# An antibody Fv against a PTS sugar transporter

A tryptophan sits on a helix of this Bacillales PTS sugar transporter, among histidine, lysine and arginine side chains. The sequence may cover just one domain of the protein.

Target: MVLNKSLAKVVVEINETANKFQSSIVIKTDDKTIDAKSILGLTYTVLNSQSFQVEIHGEDEEGAKRAMSHVFWKNNLPIELV

Starting Fv: VH: DVQLQESGPSLVKPSQTLSLTCSVTGDIRRAVENSWIRKFPGNRLEYMGYVTNSGKTYYNPSLKSRISITRDTSKNQYYLDLNSVTTEDTATYYCANNYLQYWGQGTLVTVSA VL: DIVLTQSPATLSVTPGNSVSLSCRASQSIEEHLHWYQQKSHESPRLLIKFVKILESGIPSRFSGSGSGTDFTLSINSVETEDFGMYFCQQNYDELPTFGGGTKLEIK

The two are predicted to dock like this:
């Protein structure tokens, strides 16, 4: 798989955002479930999917939900919080 | 791209319910949350609330007792109901998607006896 | 509510000259500041999101800067199609709010 420069920045930004929170942050697509705190899993998912369901649970989950929604929108990626 | 269009009456009497429909077309797979915004005479914009694809809602606290936003997923339509209107609710009403990225053309609603 | 204060209220400019529009927030909103243009009889159009990210199709003469509480929209070499209203908008907290707008008009 070929990771271009702008996509690498998107993956890093999503990963860095996710790692700011104690909550678990899981991204689900049609064929995969990955941990947003894992850079390799996130790279594969962003390369191969057009829609994302994100599940967030933890004591800081409300802040995490807002931050994840905004970083996806910032990078022109649709998101559904489940 | 997502396209939005508002529809509904242009004149509503005080104390009645203002009801508007937002119809969404285009690349609807990328559409997220449907929002309602109004612009008063004098160019003041006010965010009214949203509904998400899963049905979660949020309402501006200033409107919370009077507002309802609902949806019909089979028609890709979203509905604004604002109860007990007064002349102060006269405004241009817009629907929008994707954190206010895509907007409808707007519809002027006048509240007058 | 987070209050956004835009200045000036009206800005008169000759086409070809450059302008800057100010938006100031009542508290830090980090980078959750977005800019819209609204021409007469049109709906608002998103120009810039997250302070400085241009939307697709927006000319590069538009740019944004700032963080925290002070933000600027800059238009380099204003063109005749740029005249209209400009609004800033924040979504840092759950209730989005808008500035009062700056009218950009021909001098």

None of these binders has been made or assayed; structures and outcomes alike are computed. H: and L: mark the antibody's heavy and light chains, each numbered sequentially, and unprefixed residues belong to the target. Each mutant is compared with the parent sequence, the best design so far.

## The helix and its adjoining loop

How does predicted affinity change with isoleucine in place of H:Asn98 and alanine in place of L:Phe50?

It falls sharply, and no reliable pose emerges. H:Asn98 only grazes Trp73, but L:Phe50 lies against His70, Trp73 and Lys74. Losing that broad ring is the likelier cause, though the pair is not separated.

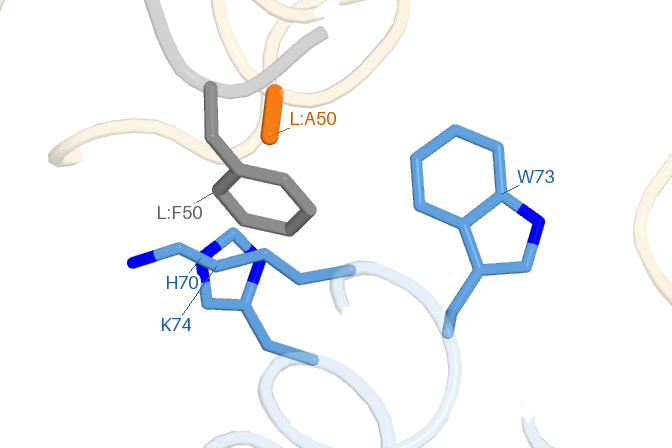
Alanine in place of L:Phe50 near His70, Trp73 and Lys74, with the old side chain gray, the new one orange and target residues blue. Throughout, dashed lines are the polar contacts of just the one model drawn; the description keeps to bonds found in a majority of the models.

If we put aspartate in place of H:Arg30 and alanine in place of L:Asp93, do we lose affinity?

Yes, predicted affinity drops steeply, and the placement becomes uncertain. In the parent, H:Arg30 hydrogen-bonds to the Asn76 backbone and rests on Pro78, a reach that short, acidic aspartate probably lacks. L:Asp93 binds Arg66 through its backbone, so any cost there may be indirect.

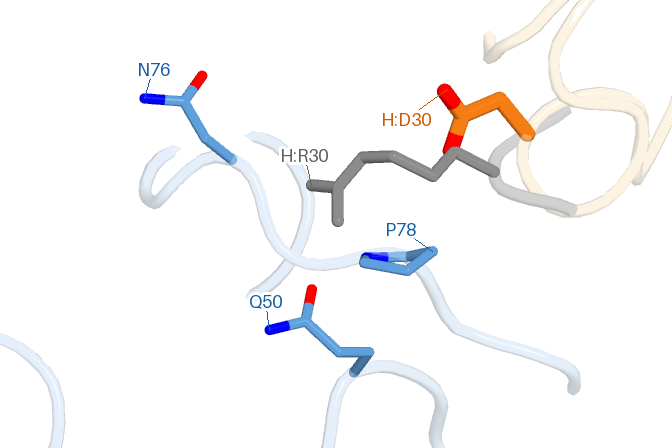
Aspartate in place of H:Arg30, overlaid on the parent's pose, with Gln50, Asn76 and Pro78.

What is the verdict on leucine in place of H:Asn53 and serine in place of L:Asn91: help, hindrance or neither?

Neither, by prediction, so the parent stays. The backbone bond from L:91 to Arg66 goes, as does the L:His32 bond to His70. In apparent compensation, H:Thr52 bonds to and packs against Glu80, and L:His32 leans on Arg66. The new leucine merely brushes Glu80.

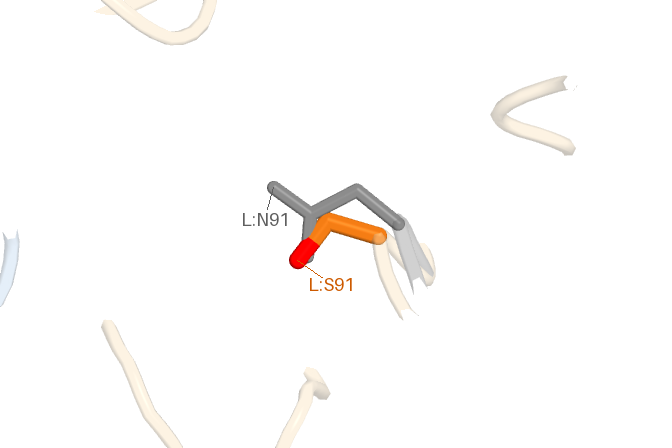
Serine in place of L:Asn91, with the old binder overlaid on the new pose and no target residue near enough to draw.

## Around Trp73 and Pro78

Is serine in place of H:Tyr99, with proline in place of L:Tyr92, a gain, a loss or a wash?

A large predicted loss, with no dependable pose. Serine lacks the ring that H:Tyr99 sets against Trp73. Proline restricts the backbone just where L:Tyr92 bonds to Arg66. Either could be responsible.

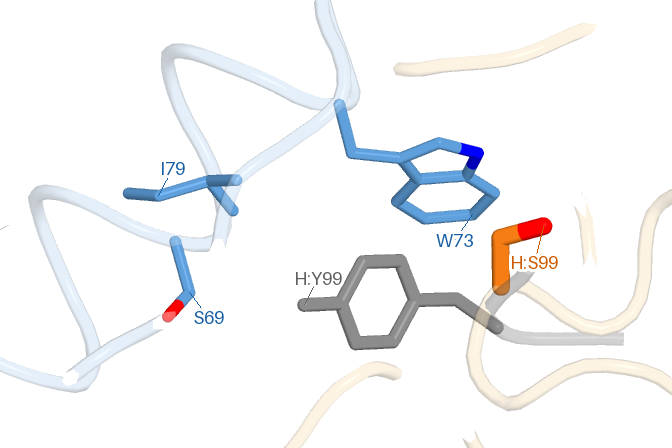
Serine in place of H:Tyr99, overlaid on the parent's pose, with Ser69, Trp73 and Ile79.

Would you expect leucine in place of H:Val32 and valine in place of L:Phe50 to destabilise the complex?

Yes, it is predicted to be much less stable, and its arrangement is unresolved. Leucine may crowd Pro78, where H:Val32 packs. Valine keeps L:50 hydrophobic but is probably too small to span His70, Trp73 and Lys74.

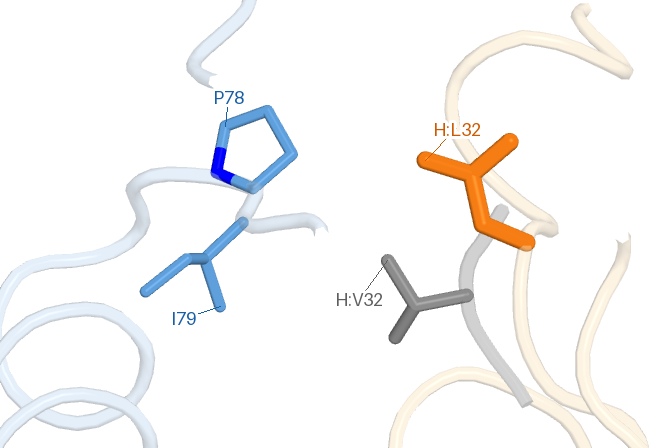
Leucine in place of H:Val32, overlaid on the parent's pose, with Pro78 and Ile79.

What happens to predicted affinity with phenylalanine in place of H:Tyr99 and proline in place of L:Glu55?

It falls, and the model cannot settle on a pose. Phenylalanine preserves the ring that meets Trp73, and L:Glu55 hardly reaches Asn76, so the contacts explain little. Proline might distort CDR-L2.

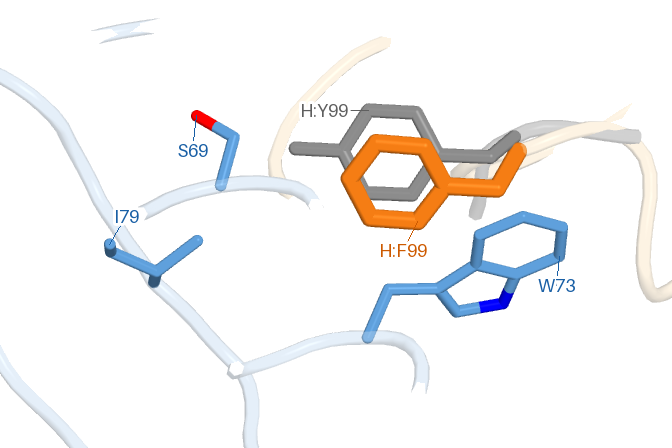
Phenylalanine in place of H:Tyr99, overlaid on the parent's pose, with Ser69, Trp73 and Ile79.

Do we lose affinity with phenylalanine in place of H:Tyr99 and arginine in place of L:Phe50?

Yes, the predicted drop is large, with no trustworthy pose. A ring remains available to Trp73 at H:99, but arginine trades the other ring for a positive charge near Lys74. Small, branched and charged replacements of L:Phe50 have now all accompanied heavy losses.

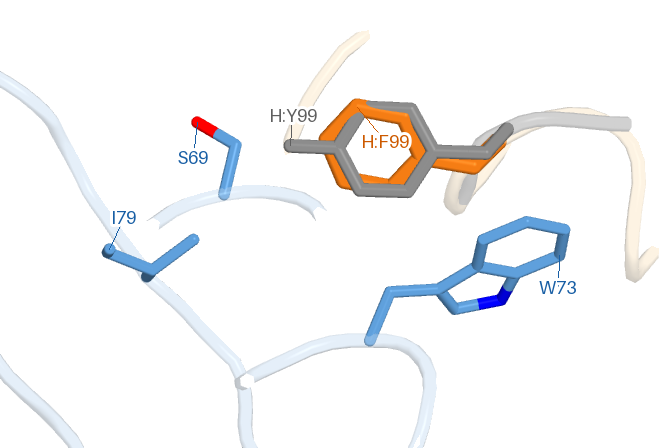
Phenylalanine in place of H:Tyr99, superposed on the parent's pose beside Ser69, Trp73 and Ile79.

## The rim and CDR-L3

Do lysine in place of H:Ser54 and leucine in place of L:Asn91 help, hinder or do neither?

They hinder predicted binding and leave the pose in doubt. H:Ser54 just skims Glu80, and no salt bridge can be established for the lysine. L:Asn91 uses its backbone to bind Arg66, but since serine was tolerated there, leucine may be too bulky or greasy.

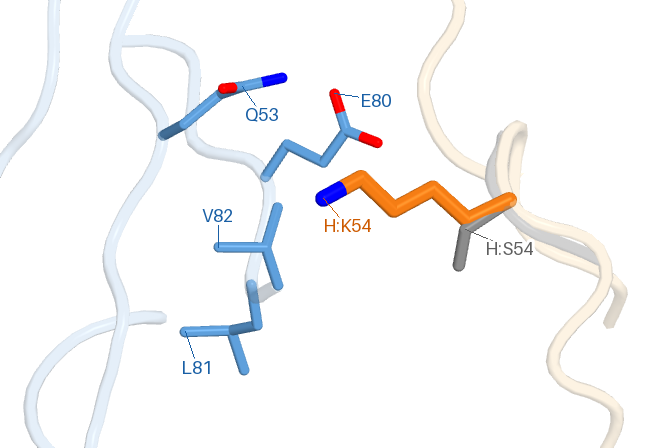
Lysine in place of H:Ser54, overlaid on the parent's pose, with Gln53, Glu80, Leu81 and Val82.

Gain, loss or wash for alanine in place of H:Arg30 and lysine in place of L:Ile53?

A heavy computed loss, without a credible pose. Alanine is too short to reproduce arginine's contacts with Asn76 and Pro78. L:Ile53 packs against Lys74, where another lysine could bring charge repulsion.

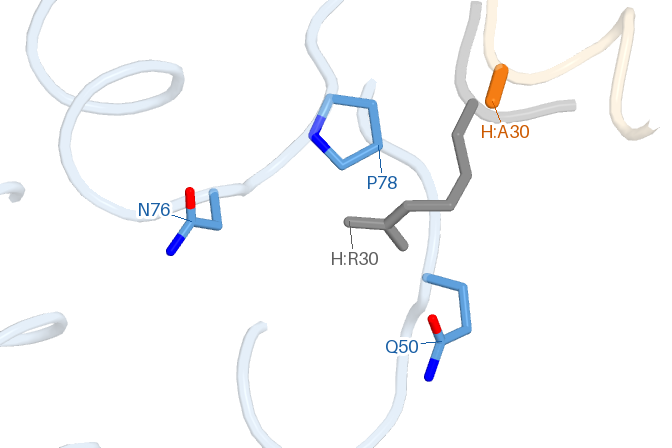
Alanine in place of H:Arg30, overlaid on the parent's pose, with Gln50, Asn76 and Pro78.

Should alanine in place of H:Tyr99 and asparagine in place of L:Asp93 destabilise the complex?

Yes, severely, in a prediction that yields no firm pose. Alanine, like serine, removes the ring beside Trp73. Asparagine could retain the backbone bond to Arg66, but gives up a negative charge that may suit this basic neighbour.

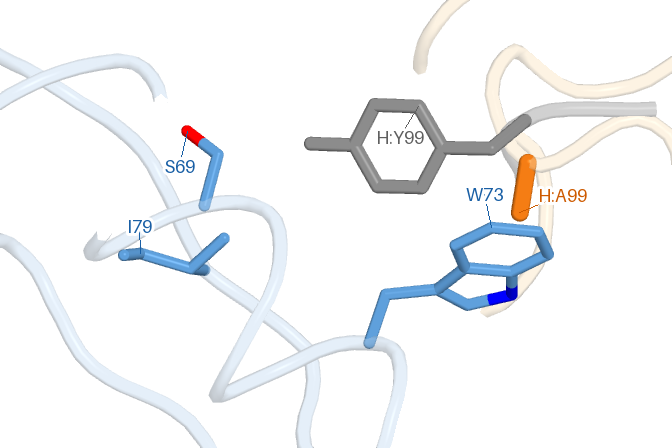
Alanine in place of H:Tyr99, overlaid on the parent's pose, with Ser69, Trp73 and Ile79.

## Around His70

How does predicted affinity respond to phenylalanine in place of H:Tyr99 and aspartate in place of L:Asn91?

It rises, and both substitutions enter the parent sequence. The pose shifts, letting H:Phe99 cover Ser69 and His70 as well as Trp73. L:Asp91 exchanges the backbone bond to Arg66 for hydrogen bonding and packing with His70, a natural partner for a carboxylate. H:Ser54 now bonds to Glu62, and H:Lys56 packs against it.

The packing of H:Arg30 on Pro78 is lost, along with the bonds from L:His32 to His70 and L:Tyr92 to Arg66. Phenylalanine also appeared in losing mutants, so its partner seems to matter, but neither substitution is tested alone.

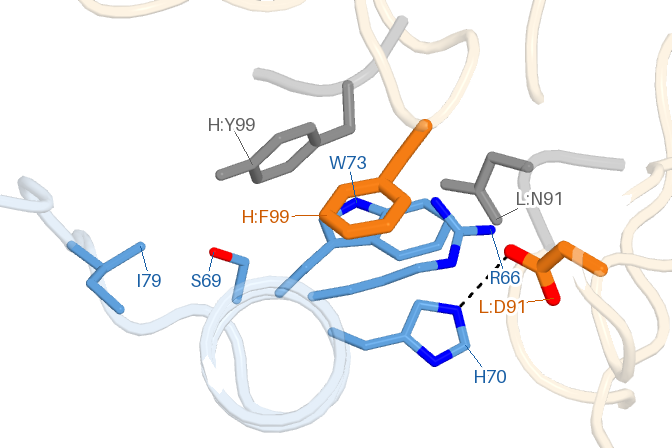
Phenylalanine in place of H:Tyr99 and aspartate in place of L:Asn91, with Arg66, Ser69, His70, Trp73 and Ile79.

If we put threonine in place of L:His32 and valine in place of L:Asp91, is affinity lost?

Yes, predicted affinity plunges, and no convincing pose remains. Both original residues pack against His70. Threonine offers less surface, and valine's side chain cannot hydrogen-bond, so His70 probably loses support from both.

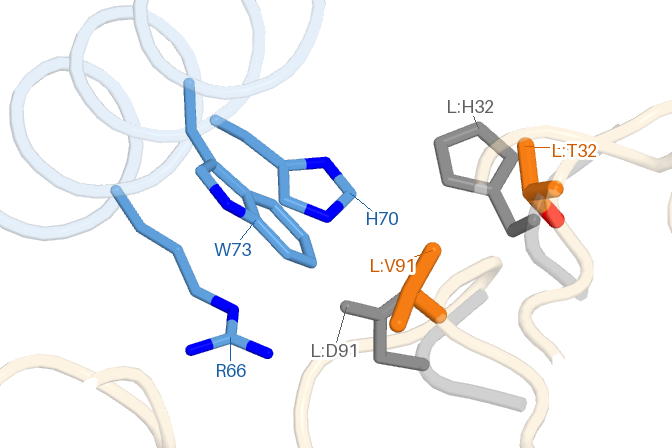
Threonine in place of L:His32 and valine in place of L:Asp91, overlaid on the parent's pose, with Arg66, His70 and Trp73.

## CDR-H1, CDR-H2 and CDR-L1

What is the verdict on serine in place of H:Arg30 and valine in place of H:Tyr58?

A predicted help, and both are carried forward. In the shifted pose H:Arg30 has no lasting contact, and H:Tyr58 only grazes Glu62. Serine brushes Ile79, while valine makes no stable contact. The gains lie elsewhere: salt bridges join H:Glu33 to Arg66 and L:Glu31 to Lys74, and L:His32 bonds to His70 again. Trimming large, underused side chains may let the Fv seat better.

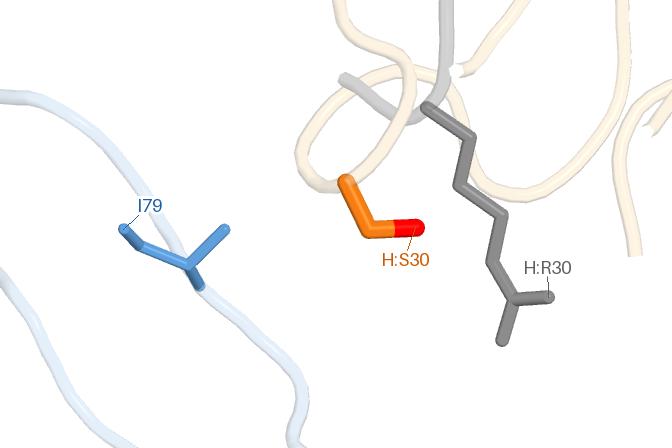
Serine in place of H:Arg30, with Ile79.

Is alanine in place of H:Ser30, with tyrosine in place of L:His34, a gain, a loss or a wash?

A large modelled loss. Alanine lightly touches Leu81 instead of Ile79. Tyrosine keeps histidine's packing on Trp73 and adds a bond to His70, while L:Leu46 also reaches Trp73. However, the L:Glu31 salt bridge to Lys74 disappears, as do the bonds from H:Tyr50 to Arg66 and L:His32 to His70. The larger ring may push its neighbours out of position.

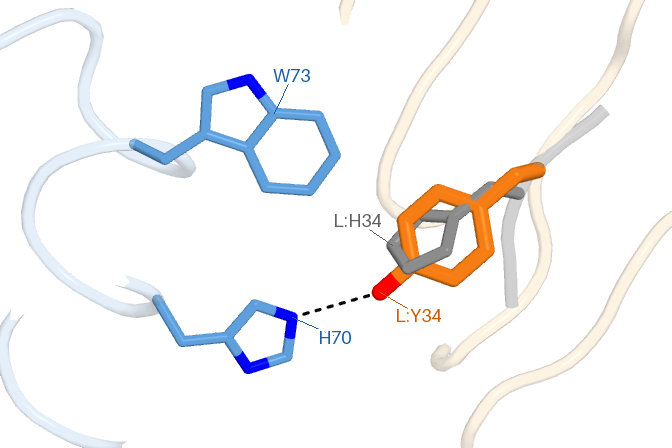
Tyrosine in place of L:His34, with His70 and Trp73.

Would you expect serine in place of H:Thr52 and aspartate in place of L:Glu31 to destabilise the complex?

No, predicted stability stays about the same, and the parent is retained. Serine skims Glu62 as threonine does, and the shorter aspartate still forms the salt bridge with Lys74. Charge seems to matter more than length here.

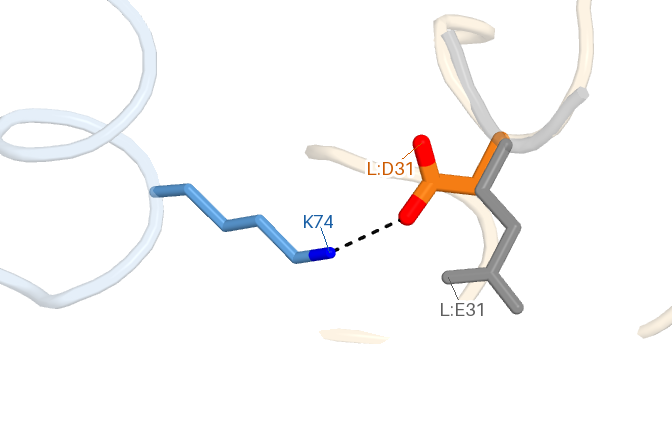
Aspartate in place of L:Glu31, with Lys74.

## What this target wants

The best design carries H:Ser30, H:Val58, H:Phe99 and L:Asp91. It is predicted to bind far better than the starting Fv, with a confidently modelled interface.

Final Fv: VH: DVQLQESGPSLVKPSQTLSLTCSVTGDIRSAVENSWIRKFPGNRLEYMGYVTNSGKTVYNPSLKSRISITRDTSKNQYYLDLNSVTTEDTATYYCANNFLQYWGQGTLVTVSA VL: DIVLTQSPATLSVTPGNSVSLSCRASQSIEEHLHWYQQKSHESPRLLIKFVKILESGIPSRFSGSGSGTDFTLSINSVETEDFGMYFCQQDYDELPTFGGGTKLEIK

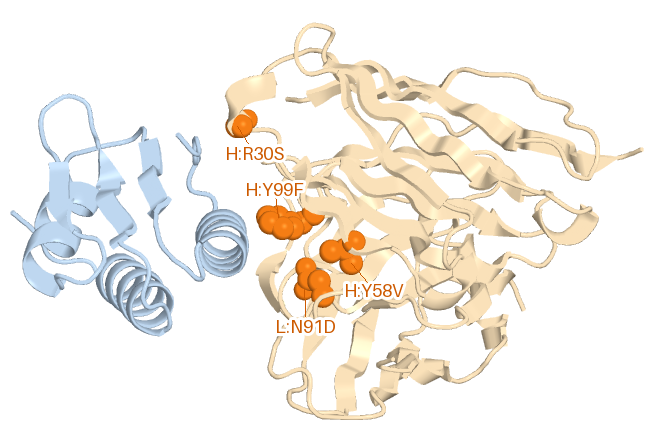
The final complex, with the target pale blue, the binder pale orange and side chains that differ from the start as orange spheres.

The predictions favor aromatic rings against the helix: H:Phe99 across Ser69, His70 and Trp73, and L:Phe50 across His70, Trp73 and Lys74. L:His34, H:Gln101 and the framework residue L:Lys49 further enclose Trp73, while hydrophobic L:Ile53 rests against Lys74.

Around this core they favor polar partners: L:Asp91 and L:His32 for His70, H:Glu33 and H:Tyr50 for Arg66, either acidic residue at L:31 for Lys74, and H:Ser54 for Glu62. Smaller side chains suit H:30 and H:58 in the final pose.

Since every substitution came in a pair, the warnings are inferences. The predictions argue against removing the ring at H:99 or L:50, making L:91 hydrophobic, adding positive charge beside Lys74, or enlarging L:34 at the expense of the surrounding polar contacts.